# Designing a minibinder against an ADP-ribosyltransferase

Our target is the NAD(P)(+)--arginine ADP-ribosyltransferase from Tetrahymena thermophila.

Target sequence: LILNLRGGAFVSNTQITMADKQKKFINEIQEGDLVRSYSITDETFQQNAVTSIVKHEADQLCQINFGKQHVVCTVNHRFYDPESKLWKSVCPHPGSGISFLKKYDYLLSEEGEKLQITEIKTFTTKQPVFIYHIQVENNHNFFANGVLAHAMQVSI

Starting binder: QLNDSNKEEINIPPLRFKLGDVTFDIKLEDGKHKGTIKIPDGTIEFDEARILLVNPDTLQIVFFLSKEDEKVLLEALQ

Folding the sequences together gives this model.
Amino acid sequence: LILNLRGGAFVSNTQITMADKQKKFINEIQEGDLVRSYSITDETFQQNAVTSIVKHEADQLCQINFGKQHVVCTVNHRFYDPESKLWKSVCPHPGSGISFLKKYDYLLSEEGEKLQITEIKTFTTKQPVFIYHIQVENNHNFFANGVLAHAMQVSI
Amino acid sequence: QLNDSNKEEINIPPLRFKLGDVTFDIKLEDGKHKGTIKIPDGTIEFDEARILLVNPDTLQIVFFLSKEDEKVLLEALQ
């Protein structure tokens, strides 16, 4: 039997918005933690539990700037663009149904604002760094450094 | 063959995740990924799995189960 765990990952100091609006580093997230999430179908904010955390390493990353803020993740990480209403990544896997994320696209903030991407840069680290996936029940999403990101998916 | 040139076998810290009502619990012990698969009707134990980094977006987990355990698991995943 083969399972696939899909979804990009974030560097260890990525801040996750908790259900109470406080921030927690992704490397400190625990199973059962309640995070702020978003129902795309209802267009409402909700709270959902973290059901899994997966840690591994990568050396190929991207930085996505939105004004004076940024997030650092794997190149395939999926973000919601509220303008187009599409899930996008810097380097979408062919056949995934995920569109390209480009400079000047929008991200969805934890307060419901559209934040415009001002710069995207990819880079290779000198040494592999720890990266983290989280699985979130129900909506399968969370806010990373203030923007909506797709949580890990499991499939056959 | 599991050693496809596009895949890298990796070791990871203990992980637990769900697919439907099934919970997978995996840890590295004695050089092997071992653990349990909890289904509504019971628990399947396994003594070997391999974790493959297919691309930055995808980890594959290959379970080595008996034919009976695989049948029970696939039925639970429907």

Every structure here is modelled, so take each effect on binding as a prediction, not a measurement.

## Step 1: F17->W/L59->V/Q60->H

We begin on the binder's strands. F17 rests against target L3, L5 and V154. L59 pairs backbones with target L5 and touches H56, while Q60 touches target I2 and hydrogen-bonds to N4.

In the prediction, these substitutions severely compromise binding. No reliable pose emerges, so contacts cannot identify a culprit. The starting design remains the running best.

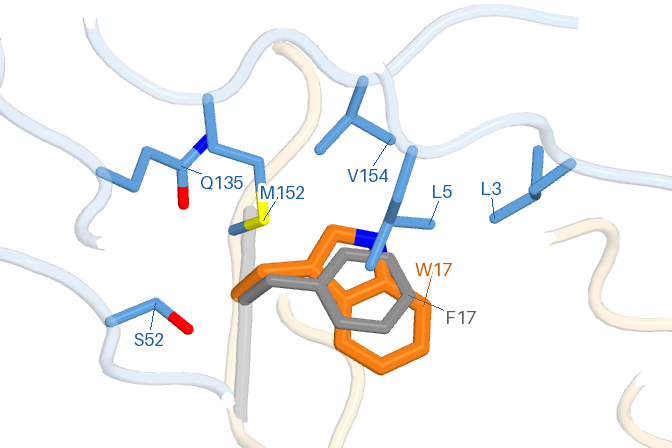
F17->W overlaid on the earlier pose near target L3, L5 and V154, with the old side chain gray, the new one orange and target residues blue. Each close-up shows one of several predicted models, with close polar atoms joined by dashes; the text follows the consensus of the predictions, so the two can differ.

## Step 2: F17->Y/L77->F

Binder F17, on that same hydrophobic patch, acquires a hydroxyl. Helix residue L77, which grazes target I156, turns aromatic.

The predicted consequence for binding is a loss. F77 packs against target I156, but Y17 trades target L3 for M152. Perhaps the hydroxyl suits the patch poorly.

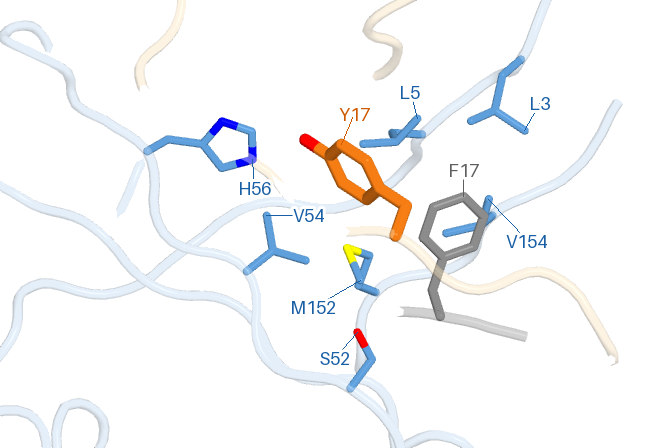
F17->Y among target L3, L5, M152 and V154.

## Step 3: K18->T/Q60->Y

Binder strand residue K18 shares a backbone hydrogen bond with target Q135, and Q60 bonds to target N4.

With this pair, predicted affinity is lost. T18 keeps its bond, whereas Y60 only leans on target I2 and N4. The missing hydrogen bond may matter, though binder D57 also loses a salt bridge to target R78.

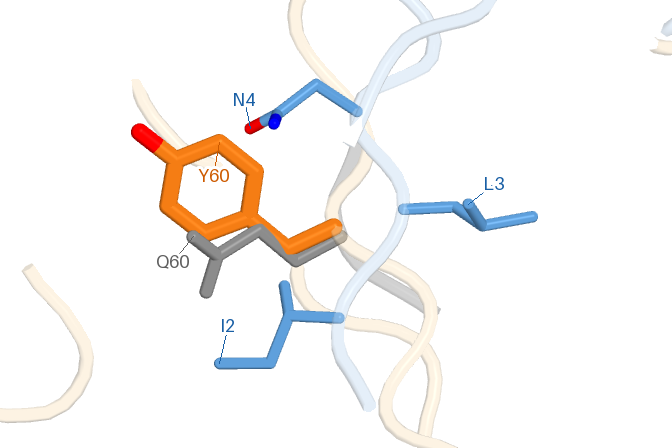
Q60->Y beside target I2, L3 and N4.

## Step 4: T58->Q/V62->I

Along the binder's pairing strand, T58 touches target N4 and R6, and V62 touches target I2.

The modelled complex is about as tight as with the running best, which we keep. Q58 hydrogen-bonds to target N4, and I62 still meets target I2. Both positions seem to tolerate modest changes.

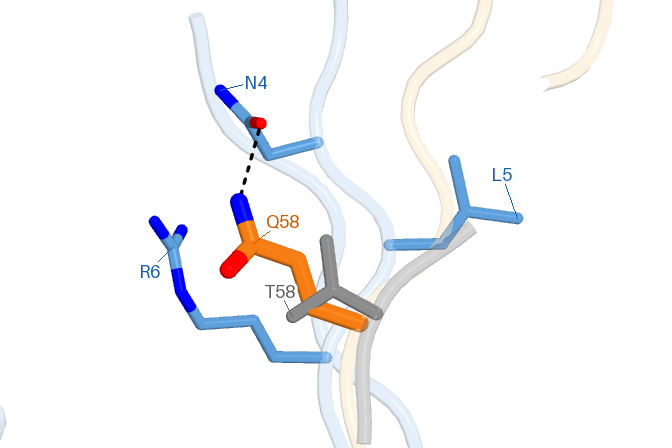
T58->Q beside target N4, L5 and R6.

## Step 5: L74->M/L77->Y

Now to the binder's helix, where L74 only brushes target L1 and I156, and L77 brushes the latter.

This pair doesn't move predicted binding, so we leave it behind. Yet both new side chains pack against target I156. Notice that extra contact need not bring a benefit.

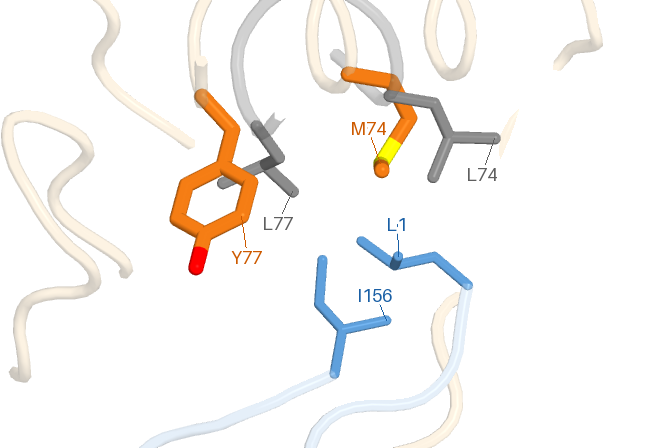
L74->M/L77->Y near target L1 and I156.

## Step 6: D57->Q/L59->Y

Binder loop residue D57 hydrogen-bonds to target G7 and G8, touches N76 and forms the salt bridge with R78. Binder L59 lies against target H56.

The pair appears to compromise binding in the model. Backbone pairing survives, but Q57 gives up the salt bridge and Y59 leaves target H56. Lost charge or added bulk could be responsible.

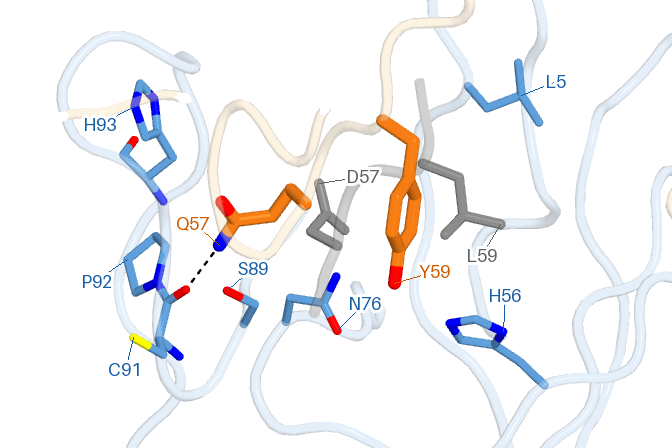
D57->Q/L59->Y with target L5, H56, N76 and P92.

## Step 7: L59->N/Q60->M/L73->M

Binder L59 and Q60 sit along the target's first strand, and helix residue L73 touches target L1.

For complex formation, the computed result is a large loss. There is no trustworthy pose to inspect, though asparagine may be too polar to replace that leucine.

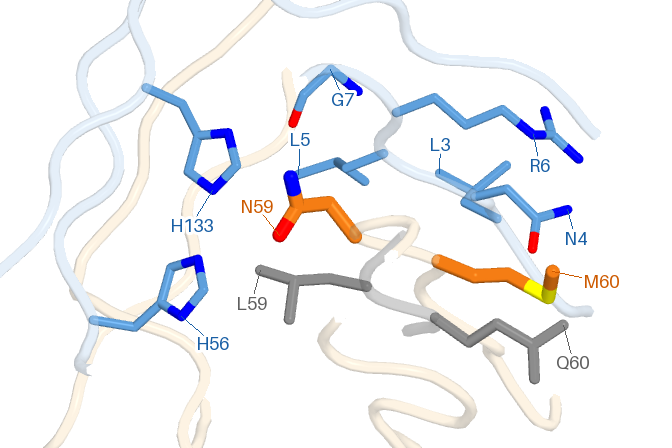
L59->N/Q60->M overlaid on the earlier pose near target N4, L5 and H56.

## Step 8: L19->K/I61->V

On the binder's strands, L19 touches target V154, while I61 pairs backbones with target L3 and touches L5.

As a result of these substitutions, predicted affinity is gained, and we carry both forward. K19 still packs against target V154 and adds a hydrogen bond to its backbone. V61 keeps only the pairing. Lysine's greasy stem and polar tip may explain the gain, but neither substitution is tested alone.

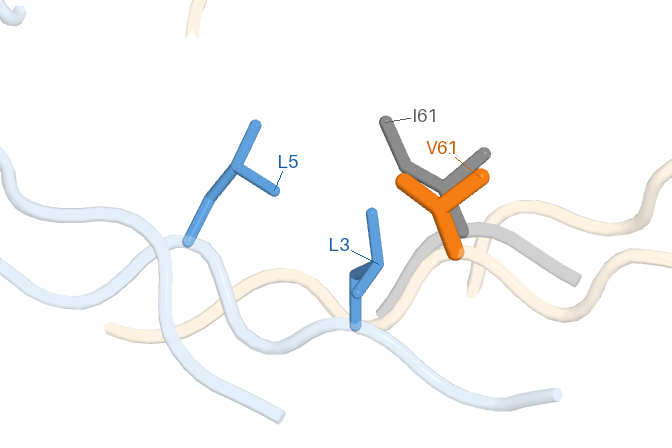
I61->V beside target L3 and L5.

## Step 9: L59->D/V61->G

Binder L59 and V61 pair with the backbones of target L5 and L3.

This complex is predicted to be far looser than with the running best, and it has no dependable pose. Aspartate and glycine are both poor strand formers, so they plausibly undermine the pairing.

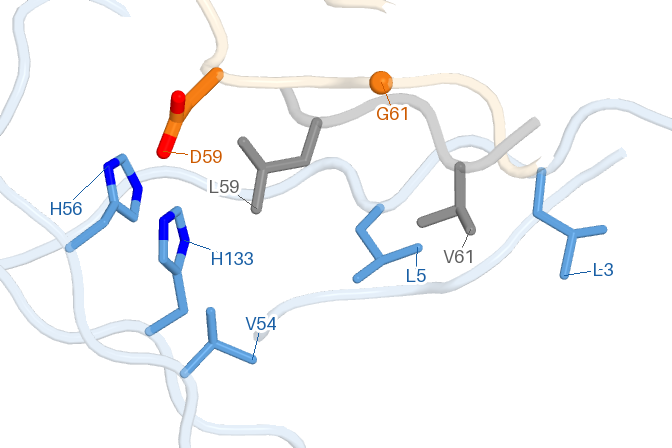
L59->D/V61->G overlaid on the earlier pose near target L3, L5 and H56.

## Step 10: I12->L/P13->K/P56->F

Let's turn to the binder's loops. I12 touches target H56, P13 currently has no stable partner, and P56 touches target T74.

This trio is worth a look, because it improves predicted binding and becomes the running best. L12 merely skims the target and K13 stays free, but F56 meets target Q60. Binder N55 gains a backbone hydrogen bond to target N76, while D57 loses its pairing with target G7. Replacing binder P56 may let that loop resettle.

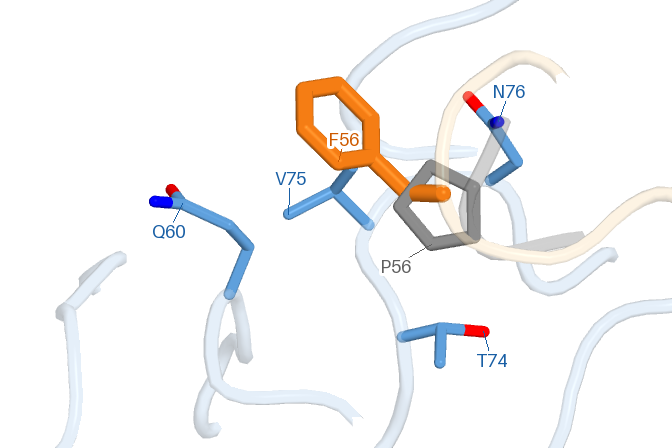
P56->F with target Q60, T74, V75 and N76.

## Step 11: L2->N/D4->Y

Near the binder's N-terminus, loop residues L2 and D4 make no lasting target contact.

The substitutions appear neutral for predicted binding, and we don't keep them. Neither new residue engages the target, which probably explains why.

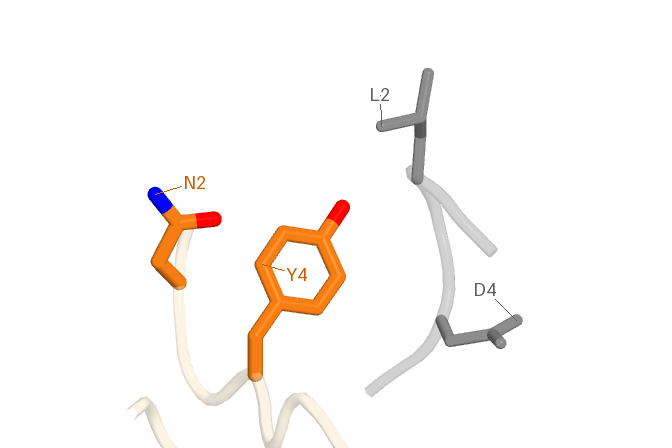
L2->N/D4->Y, with the old binder overlaid on the new pose and no target residue near enough to draw.

## Step 12: F63->Y/E70->R

Binder F63 pairs backbones with target L1 and touches L3. From the helix, E70 hydrogen-bonds to the backbone of target L1.

The expected consequence is a large loss of binding, with no credible pose. One guess is that arginine is unwelcome beside the target chain's positively charged amino terminus.

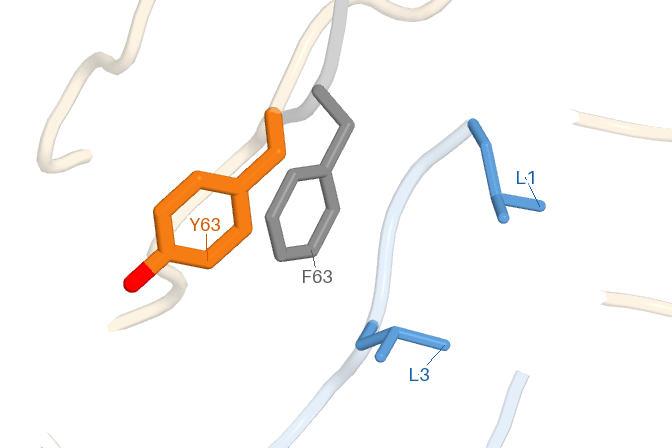
F63->Y overlaid on the earlier pose near target L1 and L3.

## Step 13: K19->I/E70->Q

Binder K19 and E70 hydrogen-bond to the target backbone, at V154 and L1 respectively.

Predicted affinity falls with this pair. I19 packs against target L3 and V154, and Q70 hardly reaches target L1. Both hydrogen bonds are gone, and hydrophobic contact apparently doesn't compensate.

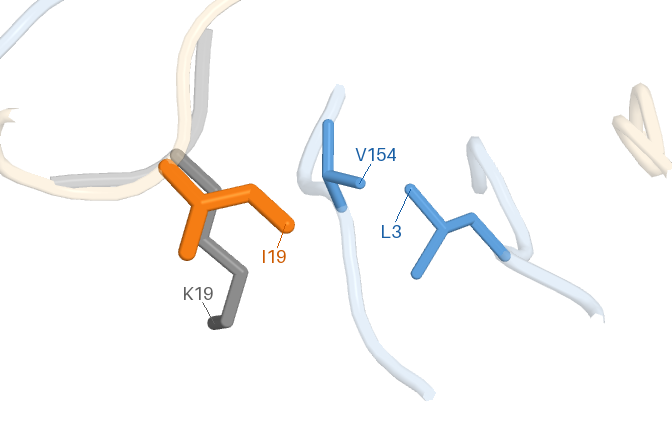
K19->I beside target L3 and V154.

## Step 14: L53->I/Q60->I

Binder strand residue L53 now touches target H56, and binder Q60 still engages target I2 and N4.

The modelled complex is likely looser than with the running best. I53 keeps its contact, but I60 loses the hydrogen bond and most of its packing, making it the likelier cause.

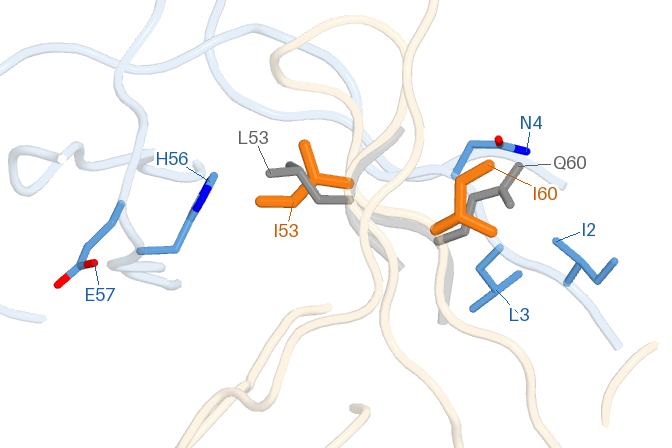
L53->I/Q60->I with target I2, N4, H56 and E57.

## Step 15: P14->S/L53->K

Binder strand residue P14 has no regular target partner, while L53 rests on target H56.

This pair improves predicted binding, and we carry it forward. S14 stays free, and K53 hydrogen-bonds to the backbone of target E57. Nearby, binder F56 reaches target C91, and D57 gains backbone hydrogen bonds with target H56 and H133. Lysine may help seat this loop, though serine could contribute indirectly.

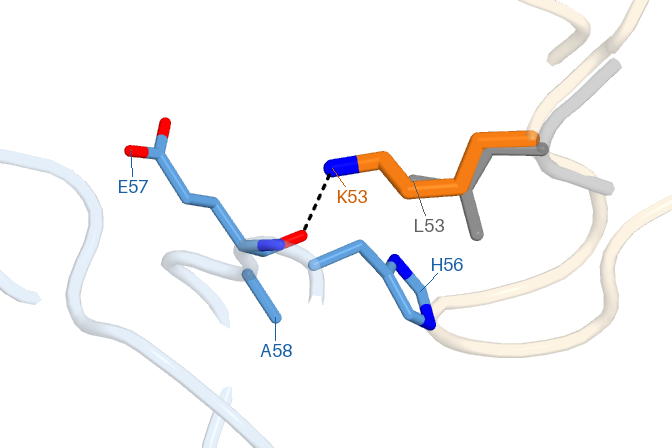
L53->K beside target H56, E57 and A58.

## Step 16: K19->E/E70->F

Binder K19 holds target V154, while E70 by now only grazes target L1.

In the model, these substitutions badly compromise binding. The pose shifts, with E19 on target I156 and F70 on target L1, and binder K18 and K53 lose their hydrogen bonds. Glutamate cannot donate lysine's hydrogen bond, which may help explain the slip.

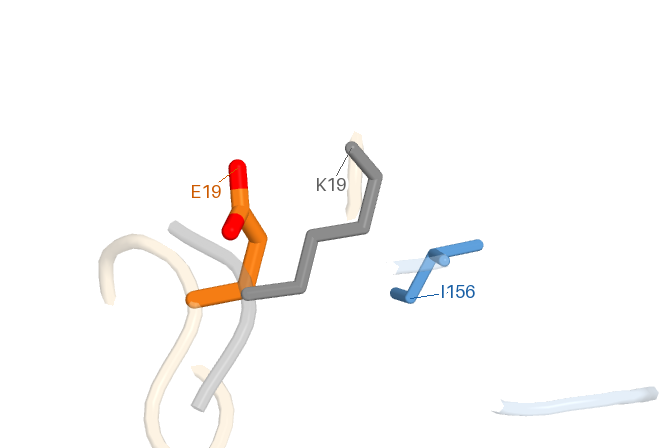
K19->E near target I156, with the old binder overlaid on the new pose.

## Step 17: L15->Q/K18->R/E70->K

Binder strand residue L15 touches target V54, K18 bonds to target Q135, and E70 brushes target L1.

The computed effect on binding is a loss. Yet Q15 adds a hydrogen bond to target K55, and R18 a salt bridge to target E31. K70 disengages, and binder D57 loses its bond to target H56. The new polar contacts may not repay the cost of shedding water.

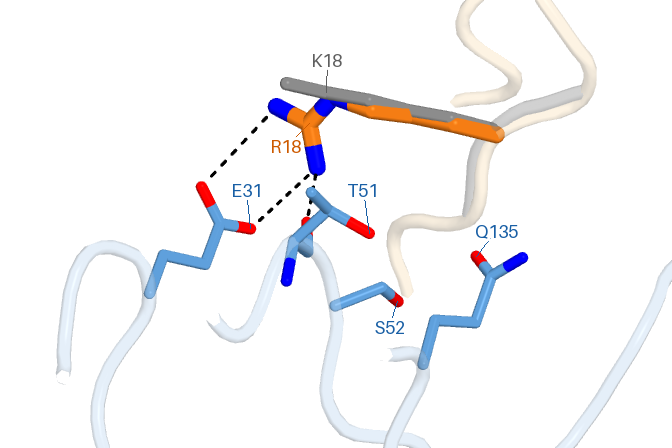
K18->R with target E31, T51, S52 and Q135.

## Step 18: F56->G/Q60->N/F63->Y

Binder F56 nestles among target Q60, V75, N76 and C91. The binder's own Q60 bonds to target N4, and F63 engages target L1 and L3.

As a result of this trio, predicted affinity is lost. Y63 keeps its contacts, but G56 loses the ring's packing and N60 misses the hydrogen bond, so those two are the likelier causes.

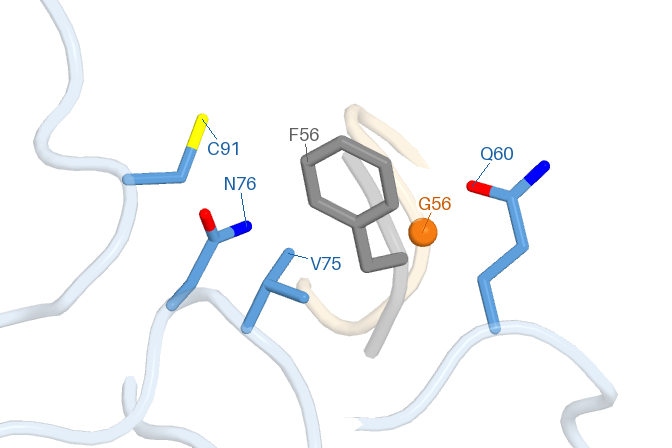
F56->G with target Q60, V75, N76 and C91.

## What this target wants

The overall best comes from step 15 and is predicted to bind far better than the start, with a confidently modelled interface. It carries I12->L/P13->K/P14->S/L19->K/L53->K/P56->F/I61->V.

Final binder: QLNDSNKEEINLKSLRFKKGDVTFDIKLEDGKHKGTIKIPDGTIEFDEARILKVNFDTLQVVFFLSKEDEKVLLEALQ

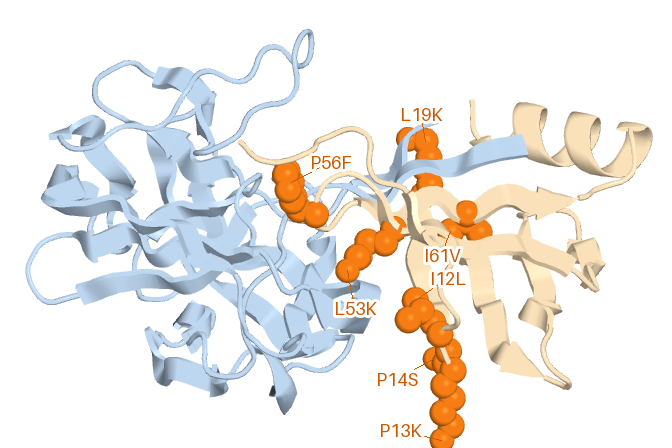
The final complex, with the target pale blue, the binder pale orange and side chains that differ from the start as orange spheres.

So what do we take home? Substitutions always come in groups here, so preferences at single positions are inferences. The predictions favor a binder strand whose L59, V61 and F63 pair with target L5, L3 and L1, with glutamine at binder position 60 reaching target N4. Alongside it, binder F17 covers hydrophobic target L3, L5 and V154.

Around that core, they favor lysines at binder positions 19 and 53 to hydrogen-bond with the target backbone, an aromatic ring at 56 for packing, and aspartate at 57 for polar contacts. Extra bulk at binder positions 74 and 77 brings no predicted gain.

They discourage poor strand formers at binder positions 59 and 61, larger rings at 17, and giving up the lysine at 19. Every variant that replaces binder L59, Q60 or E70 also fares worse, so the predictions favor leaving those three alone.